Side-chain changes in a minibinder against a PNKP phosphatase domain protein

The target is a polynucleotide kinase PNKP phosphatase domain-containing protein from Eubacteriales.

Target sequence: MQKFMEKIKQISKENEKIAIFVDMDGTIAVYNVYQDESVSKKMEDEYLKVEPVNYVINVLKQLDKLENIDIYILTLSRTLKITEQKKEWLRKNLPFVKENNWIIITKEINEYSKENRDIVKAEKMKEKCNAYNKLILLDDDHKILKETQKMLGDCGRVFHISSILV

Starting binder: KIKKILKAKLGIDIEGKLTEETAIPEAKWDFEMMLPYLKSKEDSSIDTSDEFREKVYKEIEKAVKEALKNKKDYVEIEIEF

Backbone model:
């Protein structure tokens, strides 16, 4: 099995300009380790206390050094309170990612709904398709990954974040 | 000293297949999410060394292979930290 970094470097050589969109919860931020919904909701309410996944962040720092790769954050947020905490969390833990590249889609202000939750990330990625030859998503949500790969076709490539362990 | 159960849902690949190539890394990822949570919230002395991780990874690989043989899409693994 080809290592994740080798796959990304190959894509980087084959494309003039690439955007990598990175999820937060369960990707760069520690998420519900017990799969208990009540614990997950508590962690969302206290987002500034959420632990970073330093292994992933260090990989993102290495990818950021490639001149033809732009790193974006692409995350769903239930409330405006969580959105503001995610911004402060990003300032602390990912200062190398430009604030203009933070895409935080907030349900409370109707930026997504239950009905389009699984496709709204792909819609946001499509807004960048004229600026990039390849759009990459790193995420831990299987349904979001599946719908995104379908919607982006040959312009997109999705990875479950566990691919980074290969 | 502390015993916890790793409960990992095994994901399917983009093509809808439940394979070792996707299921094993995903179960390892759930462990990797568990470890810093336990260390920060329950016991800061928990071992986070590469040696400990490798031991647990081998247990995860065995459990996932057995689950796939039985057509299960989840594993439950008791881990002693």
């Amino acid at each position: 099995m080809q290592k994740f970094m080798e796959k990304i470097k190959q894509i980087s050589k084959e494309n003039e300009k690439i955007a990598i969109f990175v999820d937060m919860d369960g990707t760069i931020a520690v998420y519900n380790v017990y799969q208990d919904e009540s614990v997950s909701k508590k962690m969302e309410d206290e987002y500034l206390k959420v632990e970073p996944v330093n292994y992933v962040i260090n990989v993102l720092k290495q990818l950021d050094k490639l001149e033809n790769i732009d790193i974006y954050i692409l995350t769903l947020s239930r409330t405006l309170k969580i959105t503001e905490q995610k911004k402060e969390w990003l300032r602390k833990n990912l200062p190398f990612v430009k604030e203009n590249n933070w895409i935080i889609i907030t349900k409370e202000i109707n930026e997504y709904s239950k009905e389009n939750r699984d496709i709204v990330k792909a819609e946001k990625m499509k807004e960048k398709c004229n600026a990039y030859n390849k759009l990459i998503l790193l995420d831990d949500d299987h349904k979001i990954l599946k719908e995104t790969q379908k919607m982006l076709g040959d312009c997109g490539r999705v990875f479950h974040i566990s691919s980074i362990l290969v | 000293k502390i015993k916890k159960i790793l409960k990992a849902k095994l994901g399917i690949d983009i093509e809808g297949k439940l394979t070792e190539e996707t299921a094993i890394p995903e179960a390892k990822w759930d462990f990797e999410m568990m470890l810093p949570y336990l260390k920060s919230k329950e016991d800061s002395s928990i071992d986070t060394s590469d040696e400990f991780r490798e031991k647990v990874y081998k247990e995860i690989e065995k459990a996932v292979k057995e689950a796939l043989k039985n057509k299960k899409d989840y594993v439950e693994i008791e881990i002693e930290f």

All structures and outcomes here are computed predictions, untested by experiment.

Q: How does a candidate with A8R in the binder's first strand and L38Y in its first helix compare with the starting design?

A: It scores about the same. Neither Ala8 nor Arg8 keeps contact with the target, and Tyr38 only grazes target Tyr34. The parent, meaning the best design so far, is replaced only when a candidate scores above it.

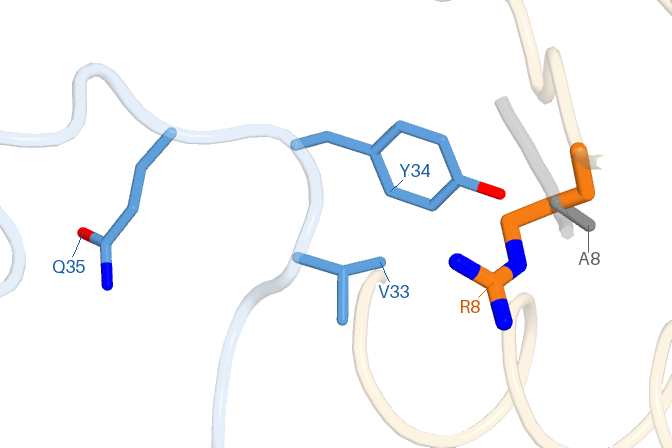
A8R near target Val33, Tyr34 and Gln35, with the old side chain gray, the new one orange and target residues blue. Here and below, any dashes link polar atoms that lie close in one sampled model; the discussion ignores those that don't recur across predictions.

Q: What does E21R, a charge reversal in the first helix, do?

A: It is predicted to weaken binding. Both side chains rest against target Met1. Binder Pro25 loses target Val166, while the binder's Gly11 backbone gains a hydrogen bond to target His142, so the contacts give no clear cause.

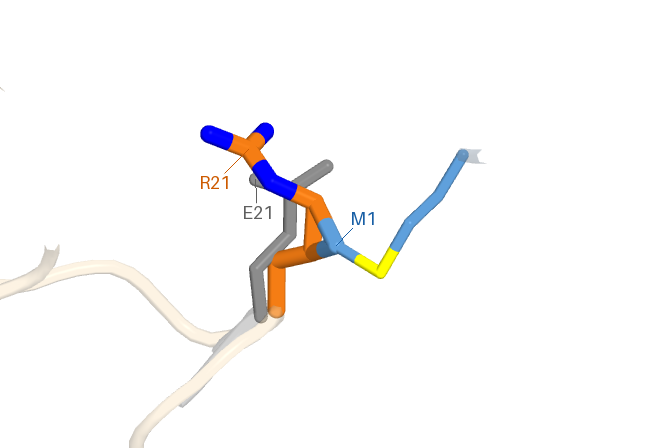
E21R beside target Met1.

Q: How do P25G, K41Y and E42D fare in the same helix?

A: They score level with the parent. Gly25 gives up most of proline's packing on target Ser162 and Val166, while Tyr41 reaches target Val39 and Lys42, perhaps compensating. Binder position 42 stays out of contact.

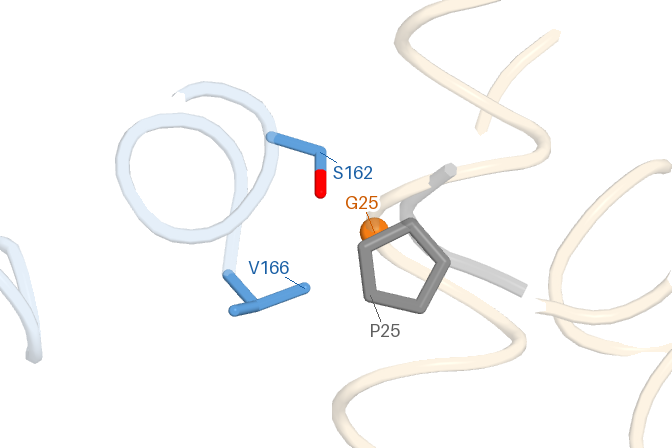
P25G beside target Ser162 and Val166.

Q: What follows from W29F, M33P and Y37F, all in the first helix?

A: The candidate scores far below the parent and cannot be reliably placed on the target. The parent's Trp29 hydrogen-bonds to the target's Gly26 backbone and lies against its Val56, Ile161 and Leu165. Phenylalanine cannot donate that bond, and proline may disrupt the helix, but no single change can be blamed.

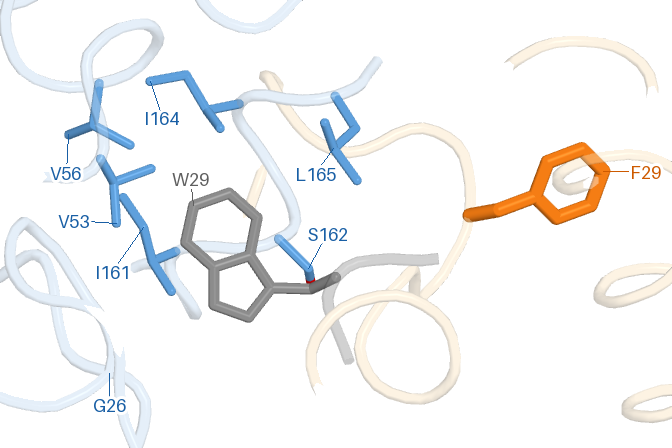
W29F laid onto the parent's pose, near target Gly26, Val56, Ile161 and Leu165.

Q: What about I14Q in a loop, with M33Q and S40T in the first helix?

A: Predicted binding is essentially unchanged. Gln14 loosens from target Gln149 and Val158, and Gln33 trades packing on target Val53 for a hydrogen bond to the target's Tyr31 backbone. Thr40 bonds to target Glu51, so polar gains may balance lost packing.

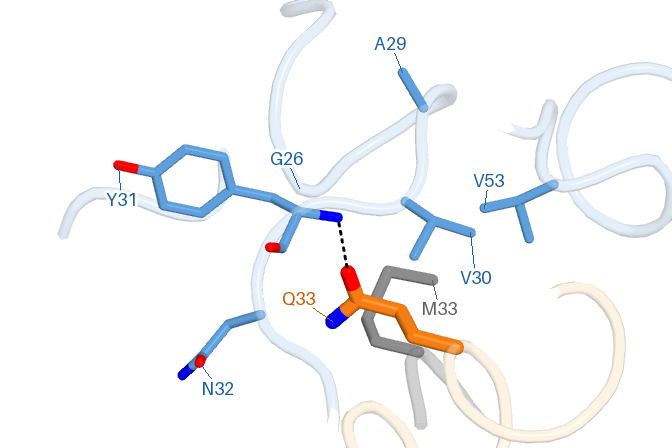
M33Q near target Val30, Tyr31 and Val53.

Q: How does the complex respond to K7Y in the first strand and P36I in the first helix?

A: The pair is predicted to stabilize it, and this candidate becomes the parent. Tyr7 merely brushes target Val33. Ile36 keeps proline's contact with target Val30 and adds target Val53. A branched hydrophobe plausibly suits both these valines and the helix, though its effect is not isolated.

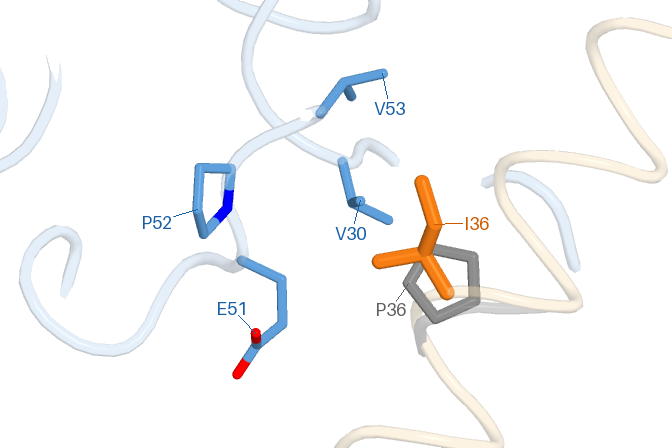
P36I near target Val30, Glu51, Pro52 and Val53.

Q: What happens with I12F in the loop and W29T in the first helix?

A: Binding is predicted to weaken sharply, and no dependable binding arrangement emerges. Ile12 only skims target His142 in the parent, whereas Trp29 is widely engaged. Threonine's short reach is the likelier cause, but Phe12 may contribute.

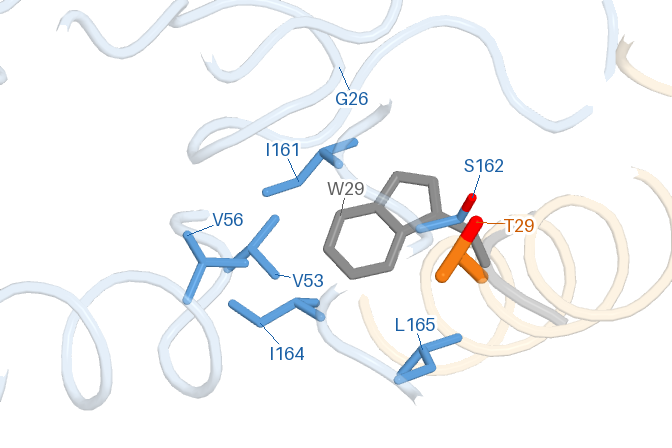
W29T laid onto the parent's pose, near target Gly26, Val56 and Ile161.

Q: What is the effect of E32Q, which removes a charge from the first helix?

A: It is predicted to destabilize the complex greatly. Glu32 hardly meets target Leu165, while Gln32 packs against target Ser162 and Leu165 with the binder sitting differently. These local contacts do not explain the loss.

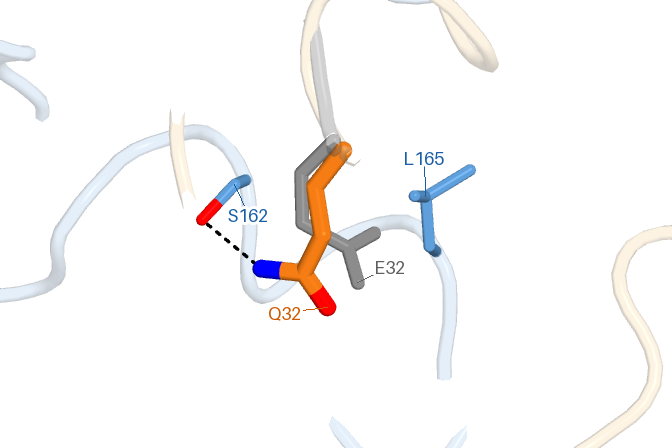
E32Q near target Ser162 and Leu165, with the parent laid onto the new pose.

Q: How do the loop changes I12L and I14V fare with Y37W in the first helix?

A: They score above the parent and are all carried forward. Leu12 still skims target His142, and Val14 settles against target Gln149. Trp37 meets target Val30 and Val39, where tyrosine meets target Tyr34 and Val39, and binder Lys41 gains a hydrogen bond to the target's Lys49 backbone. The larger ring may cover this hydrophobic patch better, but the changes are tested only together.

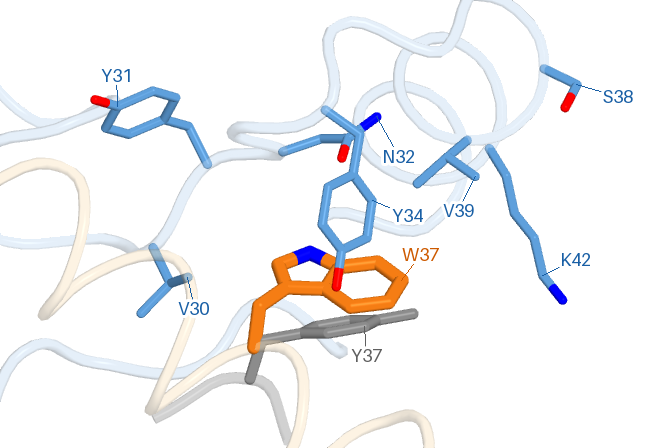
Y37W near target Val30, Tyr34 and Val39.

Q: What comes of W29L, W37Y and L38I in the first helix?

A: The candidate falls far below the parent, and the binder shifts. Leu29 lies against target His142 and His160, away from tryptophan's site. Tyr37 now bonds to the backbone of target Gly26 and Tyr31, and Ile38 has no lasting contact. Losing Trp29 may be what lets the helix move.

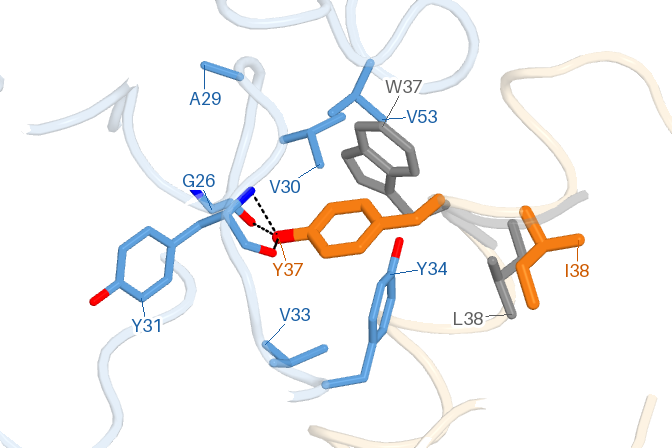
W37Y and L38I near target Gly26, Tyr31 and Tyr34, with the parent laid onto the new pose.

Q: How does K4F in the first strand do with I36M and W37V in the first helix?

A: Much weaker binding is predicted. Phe4 has less contact with target Tyr34 than lysine, while Met36 packs against target Val30 and Val53. Val37 keeps target Val39 but exchanges target Val30 for Asp36, and binder Lys41 loses its bond to target Lys49. Valine may be too small for this patch, though it is not tested alone.

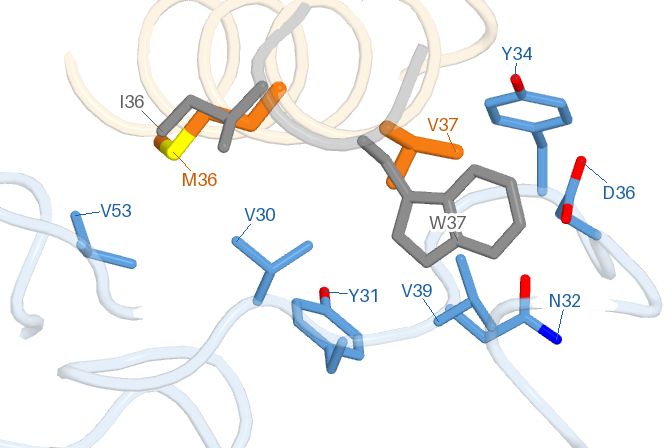
W37V and I36M near target Val30, Asp36, Val39 and Val53.

Q: What does G11Y do in the loop?

A: It is predicted to strengthen binding and joins the parent. Gly11 scarcely reaches target His142, but Tyr11 packs against it, and binder Val14 gains target Leu145. The aromatic ring probably gives the histidine a surface that glycine cannot.

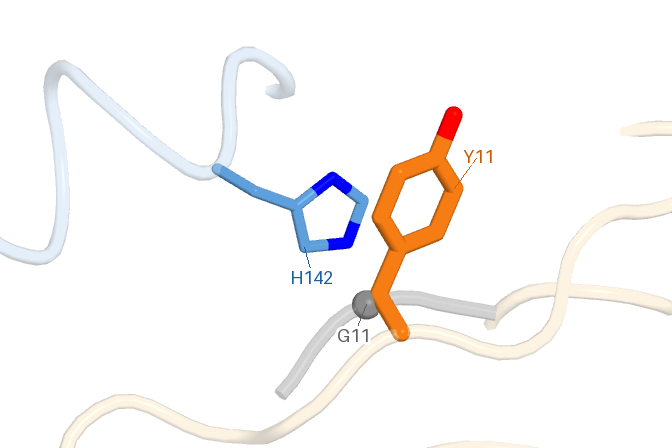
G11Y beside target His142.

Q: What about L12F, one residue along?

A: It makes no clear difference. Leu12 only grazes target His142 and Phe12 has no steady partner, suggesting that this position adds little to the interface.

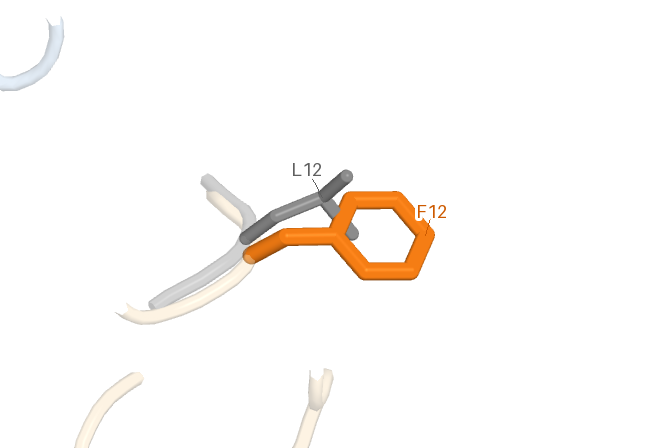
L12F, with no target residue close enough to draw.

Q: How does E26A in the first helix affect the complex?

A: It is predicted to destabilize it severely. Glu26 hydrogen-bonds to target His142 and packs against target His142 and His160, which alanine can hardly reach. This lone change points to a need for a longer, polar side chain.

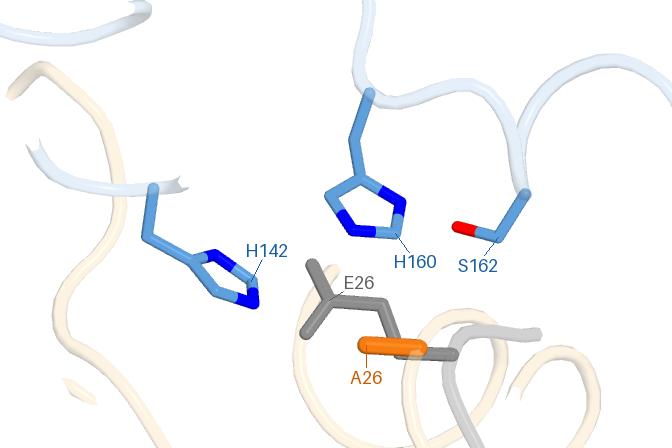
E26A near target His142, His160 and Ser162.

Q: What does W29R do on its own?

A: It scores on a par with the parent. Arg29 loses most of tryptophan's hydrophobic contacts but keeps the hydrogen bond to the target's Gly26 backbone and adds a salt bridge to target Asp140. A long hydrogen-bond donor may be what this site needs, with the charge pair offsetting lost packing. The parent keeps Trp29.

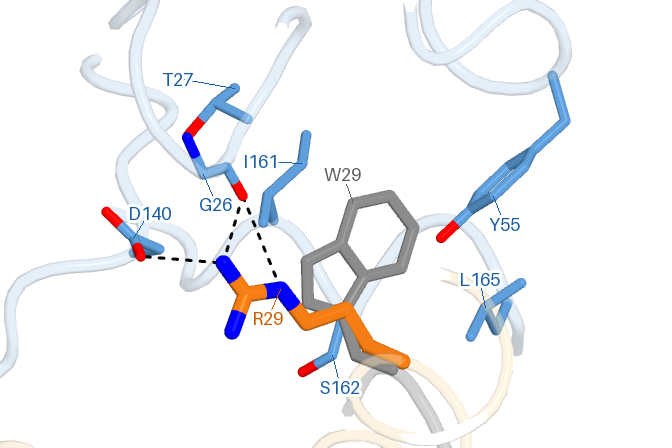
W29R near target Gly26, Asp140 and Ser162.

Q: Where do E26H, W29S and W37V, all in the first helix, leave the design?

A: It scores below the parent. His26 preserves the hydrogen bond to target His142. Ser29 retains only target Ser162, losing the bond to target Gly26, and Val37 loses target Val30, Val33 and Met43. The smaller side chains are plausible causes, though the contacts do not explain why the drop is milder than for the earlier candidate containing W37V.

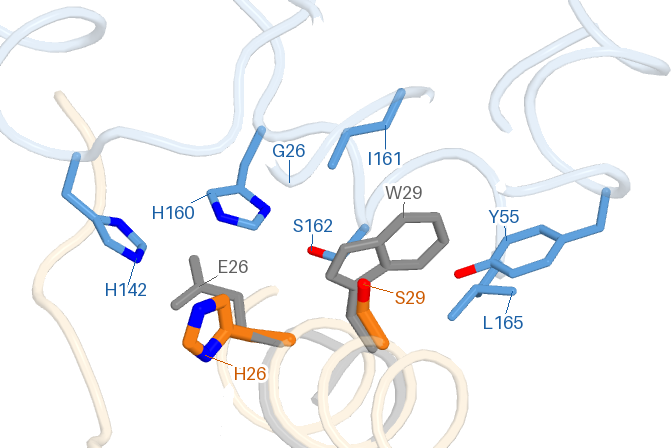
W29S and E26H near target Gly26, His142, His160 and Ser162.

Q: What results from E26T and L38Y in the first helix, with Y57W in the second?

A: They are predicted to weaken binding greatly. Thr26 still packs against target His142 and His160 and gains a backbone hydrogen bond with target Ser162, but the bond to His142 is gone. Tyr38 makes no lasting contact, and Trp57 leans on target Leu165. Given E26A, the missing bond is the likeliest cause.

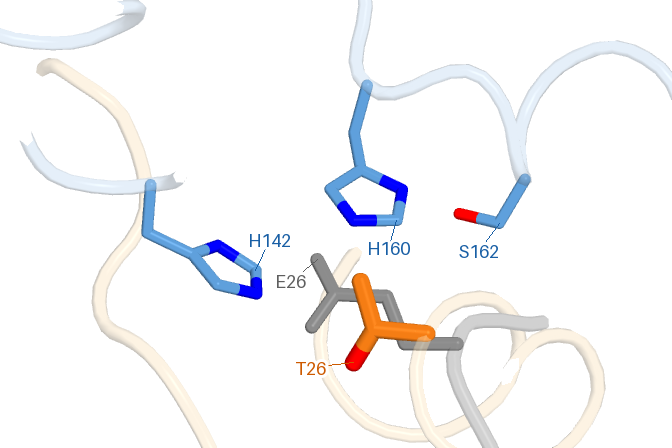
E26T near target His142, His160 and Ser162.

The best design is the G11Y candidate, which carries K7Y, G11Y, I12L, I14V, P36I and Y37W. It scores far above the start, and its interface is predicted with confidence.

Final binder: KIKKILYAKLYLDVEGKLTEETAIPEAKWDFEMMLIWLKSKEDSSIDTSDEFREKVYKEIEKAVKEALKNKKDYVEIEIEF

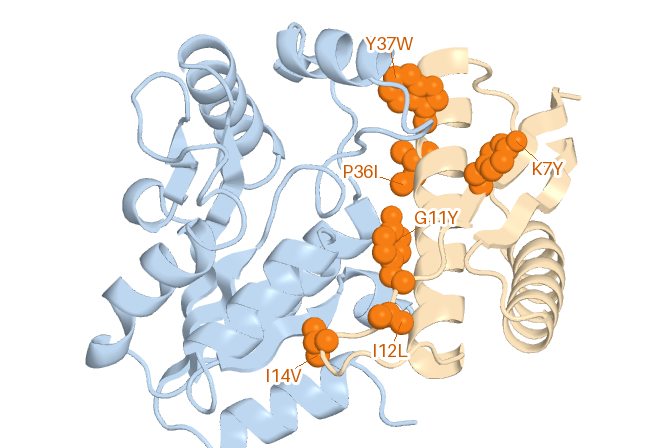
The final complex, with the target pale blue, the binder pale orange and side chains that differ from the start as orange spheres.

The predictions favor a binder whose first helix carries the interface. Position 26 needs a hydrogen-bond partner for target His142, with glutamate the best supported. Position 29 needs a long donor that reaches the target's Gly26 backbone, either tryptophan with its hydrophobic packing or arginine with its salt bridge. Hydrophobic Ile36 and bulky Trp37 suit the surface around target Val30, Val39 and Val53, although each arrives with other changes. In the loop, tyrosine at position 11 helps on its own, apparently by covering target His142.

The predictions disfavor short side chains at binder position 26, arginine at 21 and glutamine in place of Glu32. Candidates that lose the long donor at 29 or put valine at 37 also consistently score lower, though always with other changes present.